# Fitting a minibinder to a thioesterase domain

An exposed stretch of backbone needs hydrogen-bond partners, while the nonpolar side chains beside it need shelter from water. This site on a thioesterase domain-containing protein from Bacillales poses both problems, with several lysines nearby. A 65-residue minibinder meets it by pairing its first strand with the target's N-terminal strand and laying a helix alongside. All structures and outcomes here are computed predictions, untested by experiment.

Target sequence: MELNKAKTSSTFIDYMGFTSTMTDKFELDLSLQQHLLQDDGTIHPGVFSTMIDISMGATISVETKSFATTINLNLSFFDLSPREHYQAETKILNQEGKYVTAEGMIFSQDGVLIAKGIGTFKATPIKKG

Starting binder: SEDLSGYQLAFTFELKDKGIDYTLILYMNEWSIRIKLESEDGTRYFSGDEALKIRDLLYDKAKAQ

Predicted structure:
């Protein structure tokens, strides 16, 4: 058995244009789409909010074999100027029982920090199918 | 076929085994998982302990790459 691709998907995720890679860590990528731009040419910050939330939730779900539900997110947006490509990564900071704290970061293709978030998730172990 | 509308998270795995391409979709909610496995030969569904074992295998396989 050879695994060629692993990703998260939904109608919403596909509309946003996210692609993902699941290896030793979960990485989420975005190639800029015209429909994500605001009238002034900047990217709607909701794009980055969604990107960080997906990156964190998926990372926690895989790492803890759980279903991760967002409790809260605190986000900082440093640069809304359009770039060609973005990558989001998640680092799990702490876990106390079912509660997981994580940090998410979005970088552009030129290495610029675009957005950063910290969030708390409820990780419910899935022990029965 | 099964109704999978009650699940809130899905991972899609594209696999090749013995020359055959598969699309595996792992659906999750807070209580359970379900797996839909598609190929040119048809569609299969998994649940219960078998689905959990398939999940663990896929996560481990992804980490090894």
């Amino acid at each position: 058995m050879e695994l060629n691709k692993a990703k998260t998907s939904s109608t919403f995720i596909d509309y946003m244009g996210f692609t993902s890679t699941m290896t030793d860590k979960f990485e989420l990528d975005l190639s800029l789409q015209q429909h994500l731009l605001q009238d002034d040419g900047t990217i709607h910050p909701g794009v980055f909010s969604t990107m960080i939330d997906i990156s964190m939730g998926a990372t926690i779900s895989v790492e803890t074999k759980s279903f991760a539900t967002t409790i809260n997110l605190n986000l900082s947006f440093f640069d809304l100027s359009p770039r060609e490509h973005y990558q989001a990564e998640t680092k799990i900071l702490n876990q106390e029982g079912k509660y997981v704290t994580a940090e998410g970061m979005i970088f552009s293709q030129d290495g610029v920090l675009i957005a950063k978030g910290i969030g708390t998730f409820k990780a419910t172990p899935i022990k029965k199918g | 076929s099964e109704d999978l509308s009650g699940y809130q998270l899905a991972f899609t795995f594209e696999l090749k085994d013995k020359g055959i391409d598969y699309t595996l979709i792992l659906y999750m909610n807070e209580w359970s998982i379900r797996i839909k496995l598609e190929s040119e030969d048809g569609t299969r569904y998994f649940s219960g302990d078998e689905a959990l074992k398939i999940r663990d295998l896929l996560y481990d396989k992804a980490k090894a790459q």

Each step mutates the parent sequence, meaning the best binder so far, and is compared with it.

1. Leu9Glu, Glu14Tyr, Asn29Asp and Leu52Glu come first. Binder Leu9 rests on target Phe67, Glu14 pairs with the target strand, Asn29 makes little contact, and Leu52 lies against target Ile126, Lys127 and Lys128. Judged against the parent sequence, the set confers diminished predicted binding. No reliable pose emerges, but charging two nonpolar contacts may be costly.

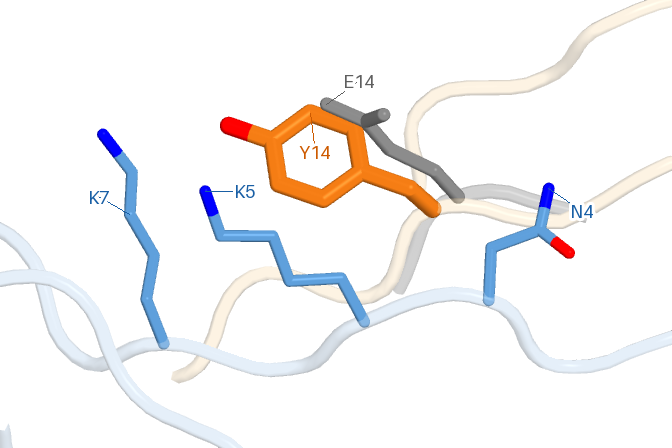
Binder Glu14Tyr near target Asn4, Lys5 and Lys7, with the old side chain gray, the new one orange and target residues blue. Here and below, any dashes link polar atoms that lie close in one sampled model; only those that persist from model to model count as bonds in the text.

2. Leu9Tyr, Lys16Val, Arg55Val and Leu57Ile follow. The leucines touch target Phe67 and Met1, while binder Lys16 pairs with target Glu2 and binder Arg55 hydrogen-bonds to the backbone of target Lys65 and Ile126. These mutations are expected to lower affinity sharply. The placement is uncertain, though valine's inability to replace arginine's side-chain bonds may contribute.

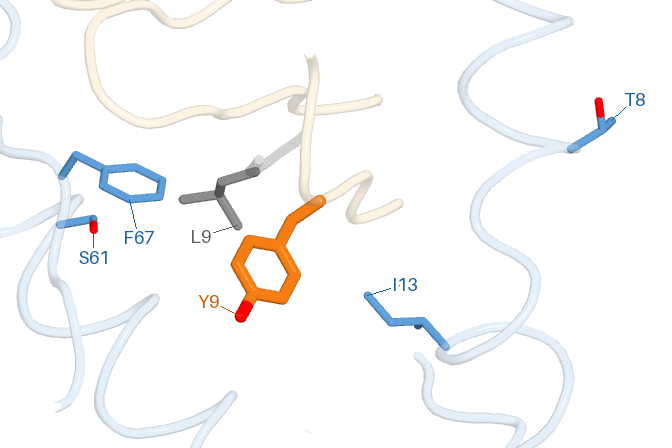
Binder Leu9Tyr near target Thr8, Ser61 and Phe67.

3. Glu30Asn alters a residue that forms a salt bridge with target Lys122 and a hydrogen bond with target Thr124. Ala62Gly removes a methyl group from against target Met22. Our model estimates that the pair greatly diminishes binding. New contacts cannot be assigned, but glycine may both reduce packing and loosen the helix.

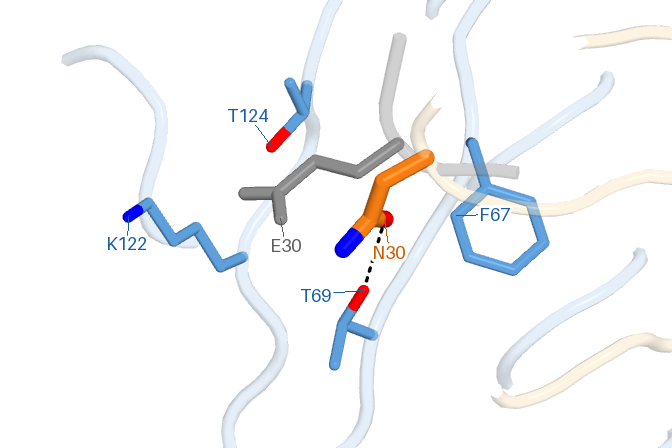
Binder Glu30Asn near target Phe67, Lys122 and Thr124.

4. Glu14Lys and Glu30Arg reverse charges beside target Lys5 and Lys122. Ile33Val shortens a contact with target Ile126, and Leu58Met changes a residue grazing target Met1 and Leu3. Relative to the parent sequence, they confer weaker predicted binding. The pose is unresolved, although repulsion from the lysines is plausible.

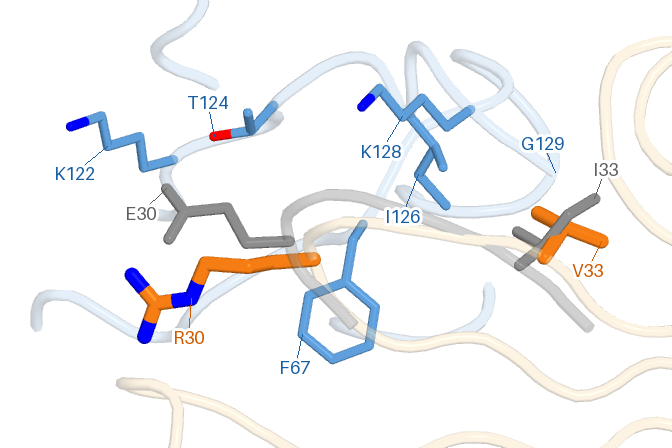
Binder Glu30Arg and Ile33Val near target Lys122, Thr124 and Ile126.

5. Phe11Asp replaces a ring nestled among target Thr8, Met22, Ala58, Ser61 and Val62, and Asp56Ala replaces the salt-bridge partner of target Lys65. The pair is expected to lower affinity greatly. No dependable complex results, perhaps because burying a carboxylate in a largely nonpolar pocket compounds the loss of an ion pair.

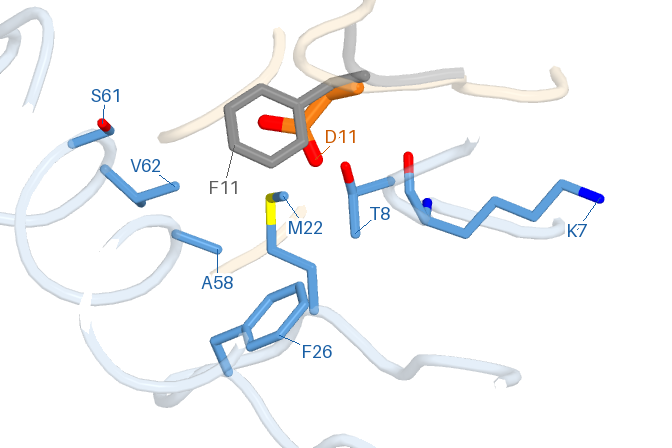
Binder Phe11Asp, laid onto the parent pose, near target Met22, Ala58 and Val62.

6. Glu30Trp and Ala62Phe put aromatic rings where the parent meets target Lys122 and Thr124, and target Met22, respectively. Our model estimates that they diminish binding. Without a trustworthy pose, crowding and the lost charge remain only possible causes.

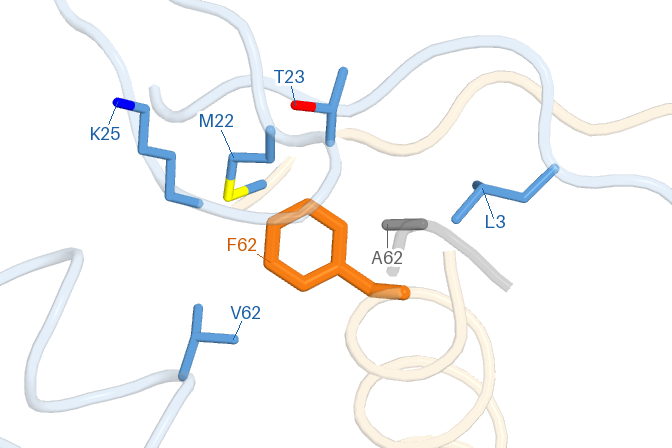
Binder Ala62Phe near target Leu3, Met22 and Val62.

7. Leu58Met and Lys61Leu both face target Met1 and Leu3. Binder Leu58 only brushes them, whereas Lys61 lies against both and hydrogen-bonds to the Met1 backbone. Judged against the parent sequence, the pair confers improved predicted binding and is carried forward. Binder Met58 stays peripheral, and Leu61 keeps only the contact with target Leu3. Leucine may suit that nonpolar neighbour better than lysine does, but neither mutation is tested alone.

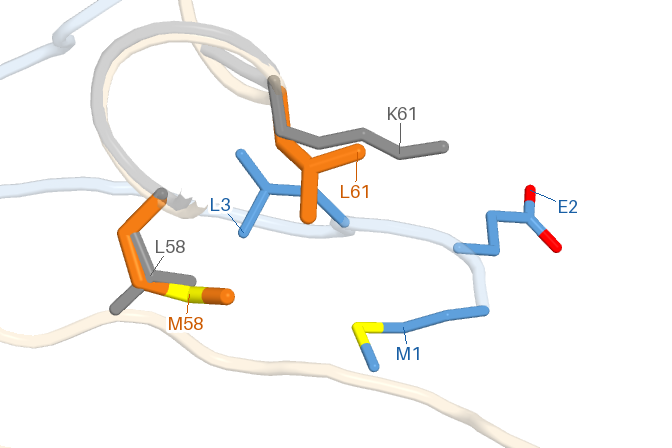
Binder Lys61Leu and Leu58Met near target Met1, Glu2 and Leu3.

8. Lys16Leu, Glu30Tyr, Leu52Thr and Leu61Tyr change residues touching target Glu2, Lys122, Ile126 and Leu3, respectively. Together they are expected to lower affinity steeply. The binder finds no convincing position, possibly because it gives up a salt bridge and two leucine contacts at once.

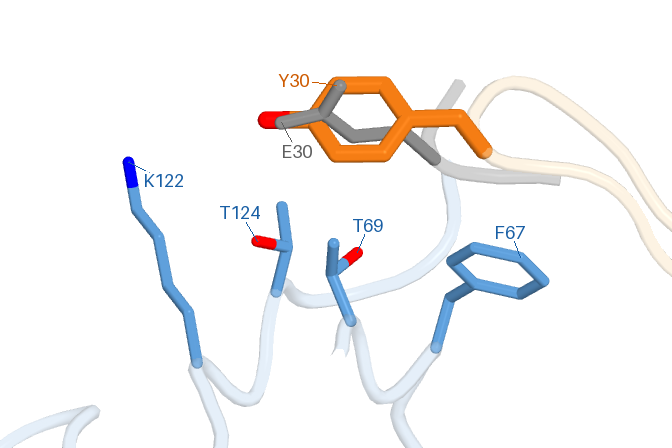
Binder Glu30Tyr near target Phe67, Lys122 and Thr124.

9. Arg34His alters a residue skimming target Gly129, and Met58Phe one skimming target Met1 and Leu3. Our model estimates that they severely diminish binding. The pose is uncertain, and such light original contacts do not explain the loss.

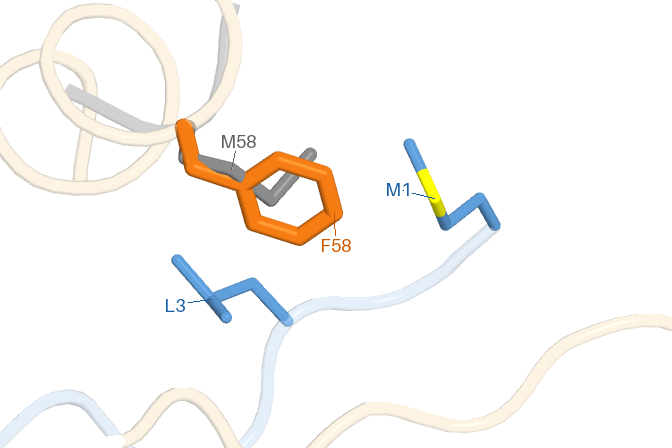
Binder Met58Phe near target Met1 and Leu3.

10. Phe13Met replaces a ring lying on target Leu3, Ala6 and Met22, while Gly48Gln changes a loop residue just reaching target Gly129. Compared with the parent sequence, they confer much weaker predicted binding. No clear geometry emerges. Methionine may fill the ring's space poorly, or the loop may need glycine's flexibility.

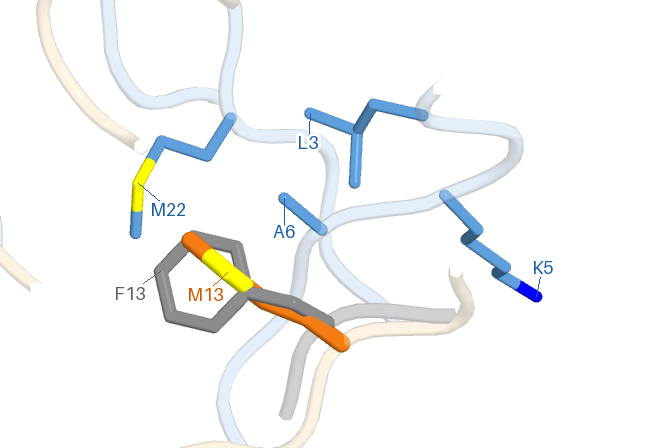
Binder Phe13Met, laid onto the parent pose, near target Leu3, Ala6 and Met22.

11. Glu14Tyr changes a residue whose backbone pairs with target Asn4 and Lys5, and Glu40Asp one with no lasting target contact. They are expected to lower affinity. Binder Tyr14 keeps the pairing and leans on target Lys5 and Lys7. Elsewhere, binder Asp60 gains a salt bridge to target Lys65, but binder Glu30 and Ile33 release target Thr124 and Ile126. An acid may suit the strand's lysines better than a ring does.

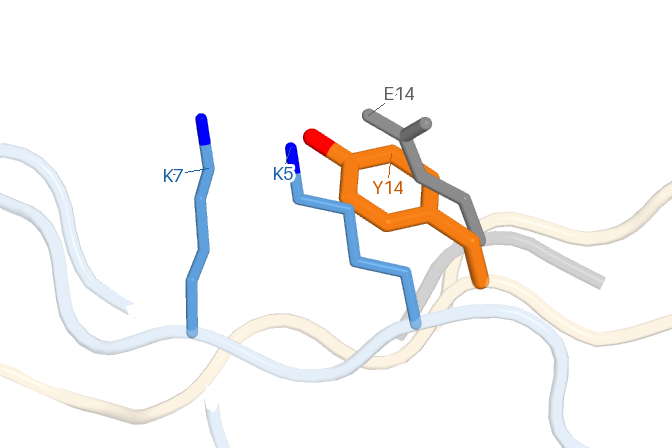
Binder Glu14Tyr near target Lys5 and Lys7.

12. Phe11Lys replaces the ring in the pocket around target Met22 and Val62, and Gln65Tyr changes a contact with target Leu3. Our model estimates a large drop in binding. No reliable pose is available, but together with step 5, this suggests that the pocket disfavors either charge.

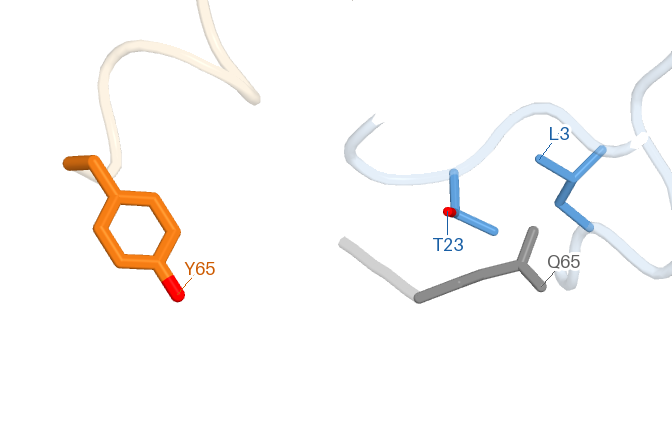
Binder Gln65Tyr, laid onto the parent pose, near target Leu3 and Thr23.

13. Ala10Leu enlarges a residue whose backbone bonds to target Thr8, and Trp31Glu replaces a ring grazing target Ile126 and Lys128. Judged against the parent sequence, they confer improved predicted binding, and both are kept. Binder Leu10 retains its bond and, along with Met28, now meets target Phe67. Binder Leu9 leaves that ring, and binder Glu30 leaves target Thr124. The gain may reflect this repacking, or binder Glu31 suiting a marginal position near a lysine.

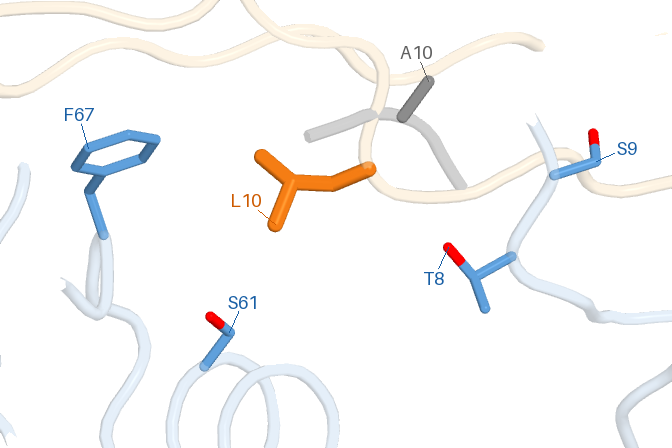
Binder Ala10Leu near target Thr8, Ser9 and Phe67.

14. Glu14Tyr, Ser32Phe, Leu52Ser and Asp56Tyr alter contacts with target Lys5, Gly129, Ile126 through Lys128, and Lys65, respectively. They are expected to lower affinity drastically. The new contacts are unknown, but losing both leucine packing and the salt bridge to target Lys65 could contribute.

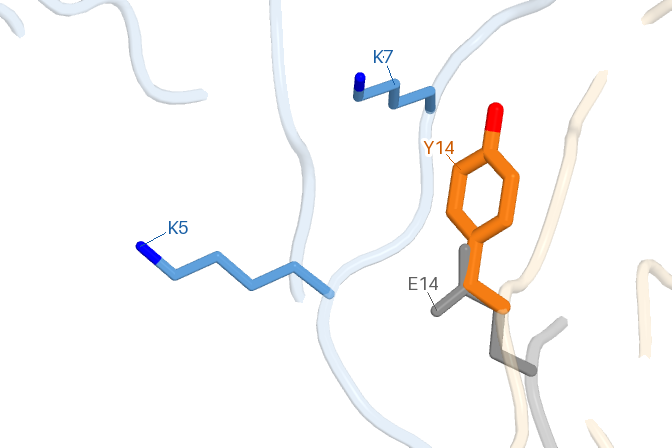
Binder Glu14Tyr beside target Lys5 and Lys7.

15. Leu9Ala, Leu10Ala, Leu52Ile and Leu57Ala replace four leucines. The first brushes target Ser9, and the others rest on target Phe67, Ile126 through Lys128, and Met1, respectively. Our model estimates that the set boosts binding, so it enters the parent sequence. Binder Ile52 extends its contact to target Gly129, while binder Ala57 loses steady contact. Binder Ala10, Phe11 and Thr12 gain hydrogen bonds to target Ser9, suggesting that smaller side chains let the strands pair more fully.

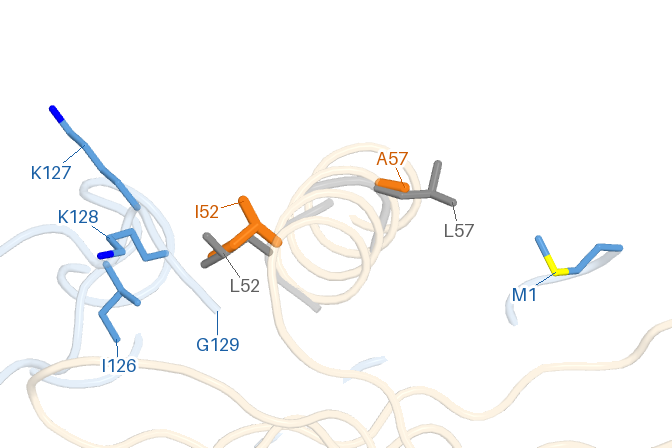
Binder Leu52Ile and Leu57Ala near target Met1 and Ile126 through Gly129.

16. Phe13Tyr, Glu14Tyr, Ile25Glu and Glu30Lys come together. Binder Phe13 covers target Leu3, Ala6 and Met22, and binder Glu14 now forms a salt bridge with target Lys7. Binder Ile25 grazes target Ser9, and binder Glu30 rests on target Phe67. Against the parent sequence, the set confers diminished predicted binding. Binder Tyr13 loses target Met22, the salt bridge disappears, and binder Phe11 loses target Ser9 and Ser61. The added hydroxyl at position 13 may unsettle the strand, though its effect is not isolated.

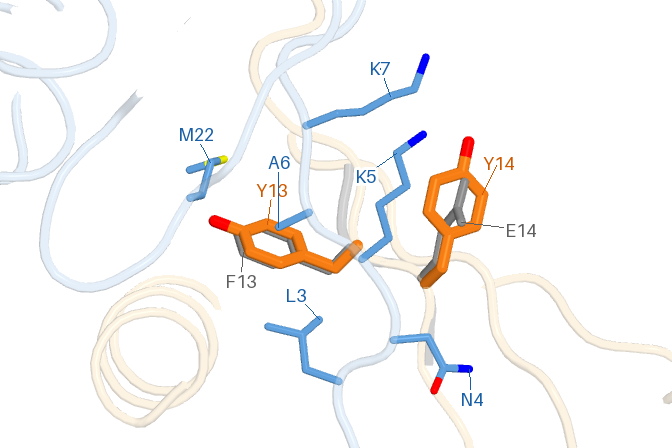
Binder Glu14Tyr and Phe13Tyr near target Leu3, Lys5, Lys7 and Met22.

17. Phe11Leu shrinks the residue in the target's pocket, and Ala62Met enlarges one touching target Met22. They are expected to lower affinity greatly. Binder Met62 reaches target Met22, Phe26 and Val62, but binder Leu11 merely grazes target Lys7, and backbone bonds to target Ser9 vanish. Leucine may underfill the pocket, or methionine may crowd it out.

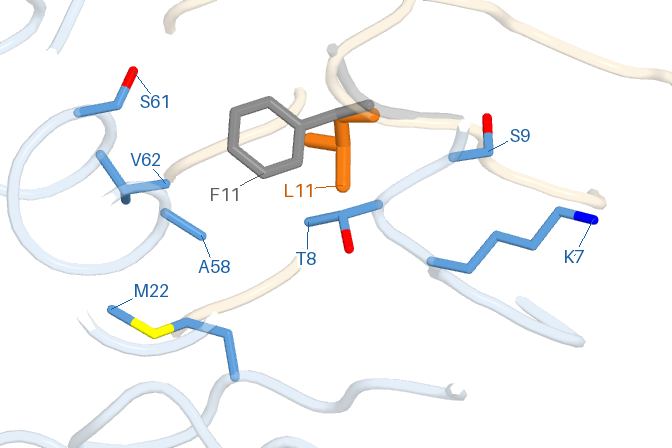
Binder Phe11Leu near target Lys7, Met22, Ala58 and Val62.

The best design is that of step 15, which is predicted to bind far better than the start, with a confidently modelled interface. It carries Leu9Ala, Trp31Glu, Leu52Ile, Leu57Ala, Leu58Met and Lys61Leu, with position 10 back at alanine.

Final binder: SEDLSGYQAAFTFELKDKGIDYTLILYMNEESIRIKLESEDGTRYFSGDEAIKIRDAMYDLAKAQ

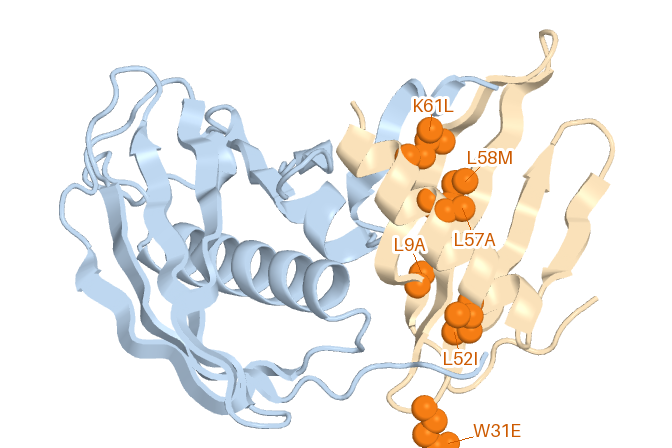
The final complex, with the target pale blue, the binder pale orange and side chains that differ from the start as orange spheres.

The predictions favor a binder strand, positions 10 to 16, paired with the target from Glu2 to Ser9. Along it, binder Phe11 and Phe13 cover the nonpolar surface around target Met22, and binder Glu14 complements the target's lysines. In the binder helix, they favor aliphatic residues at 52 and 61, arginine at 55 for bonds to the target backbone, an acid at 56 for target Lys65, and alanine at 62. Alanine is accommodated at binder positions 9, 10 and 57, and glutamate at 31.

Because the mutations come in groups, each preference is an inference. On that basis, the predictions disfavor replacing the binder's Phe11, Phe13, Glu14 or Glu30, making position 52 polar, or adding bulk at 62.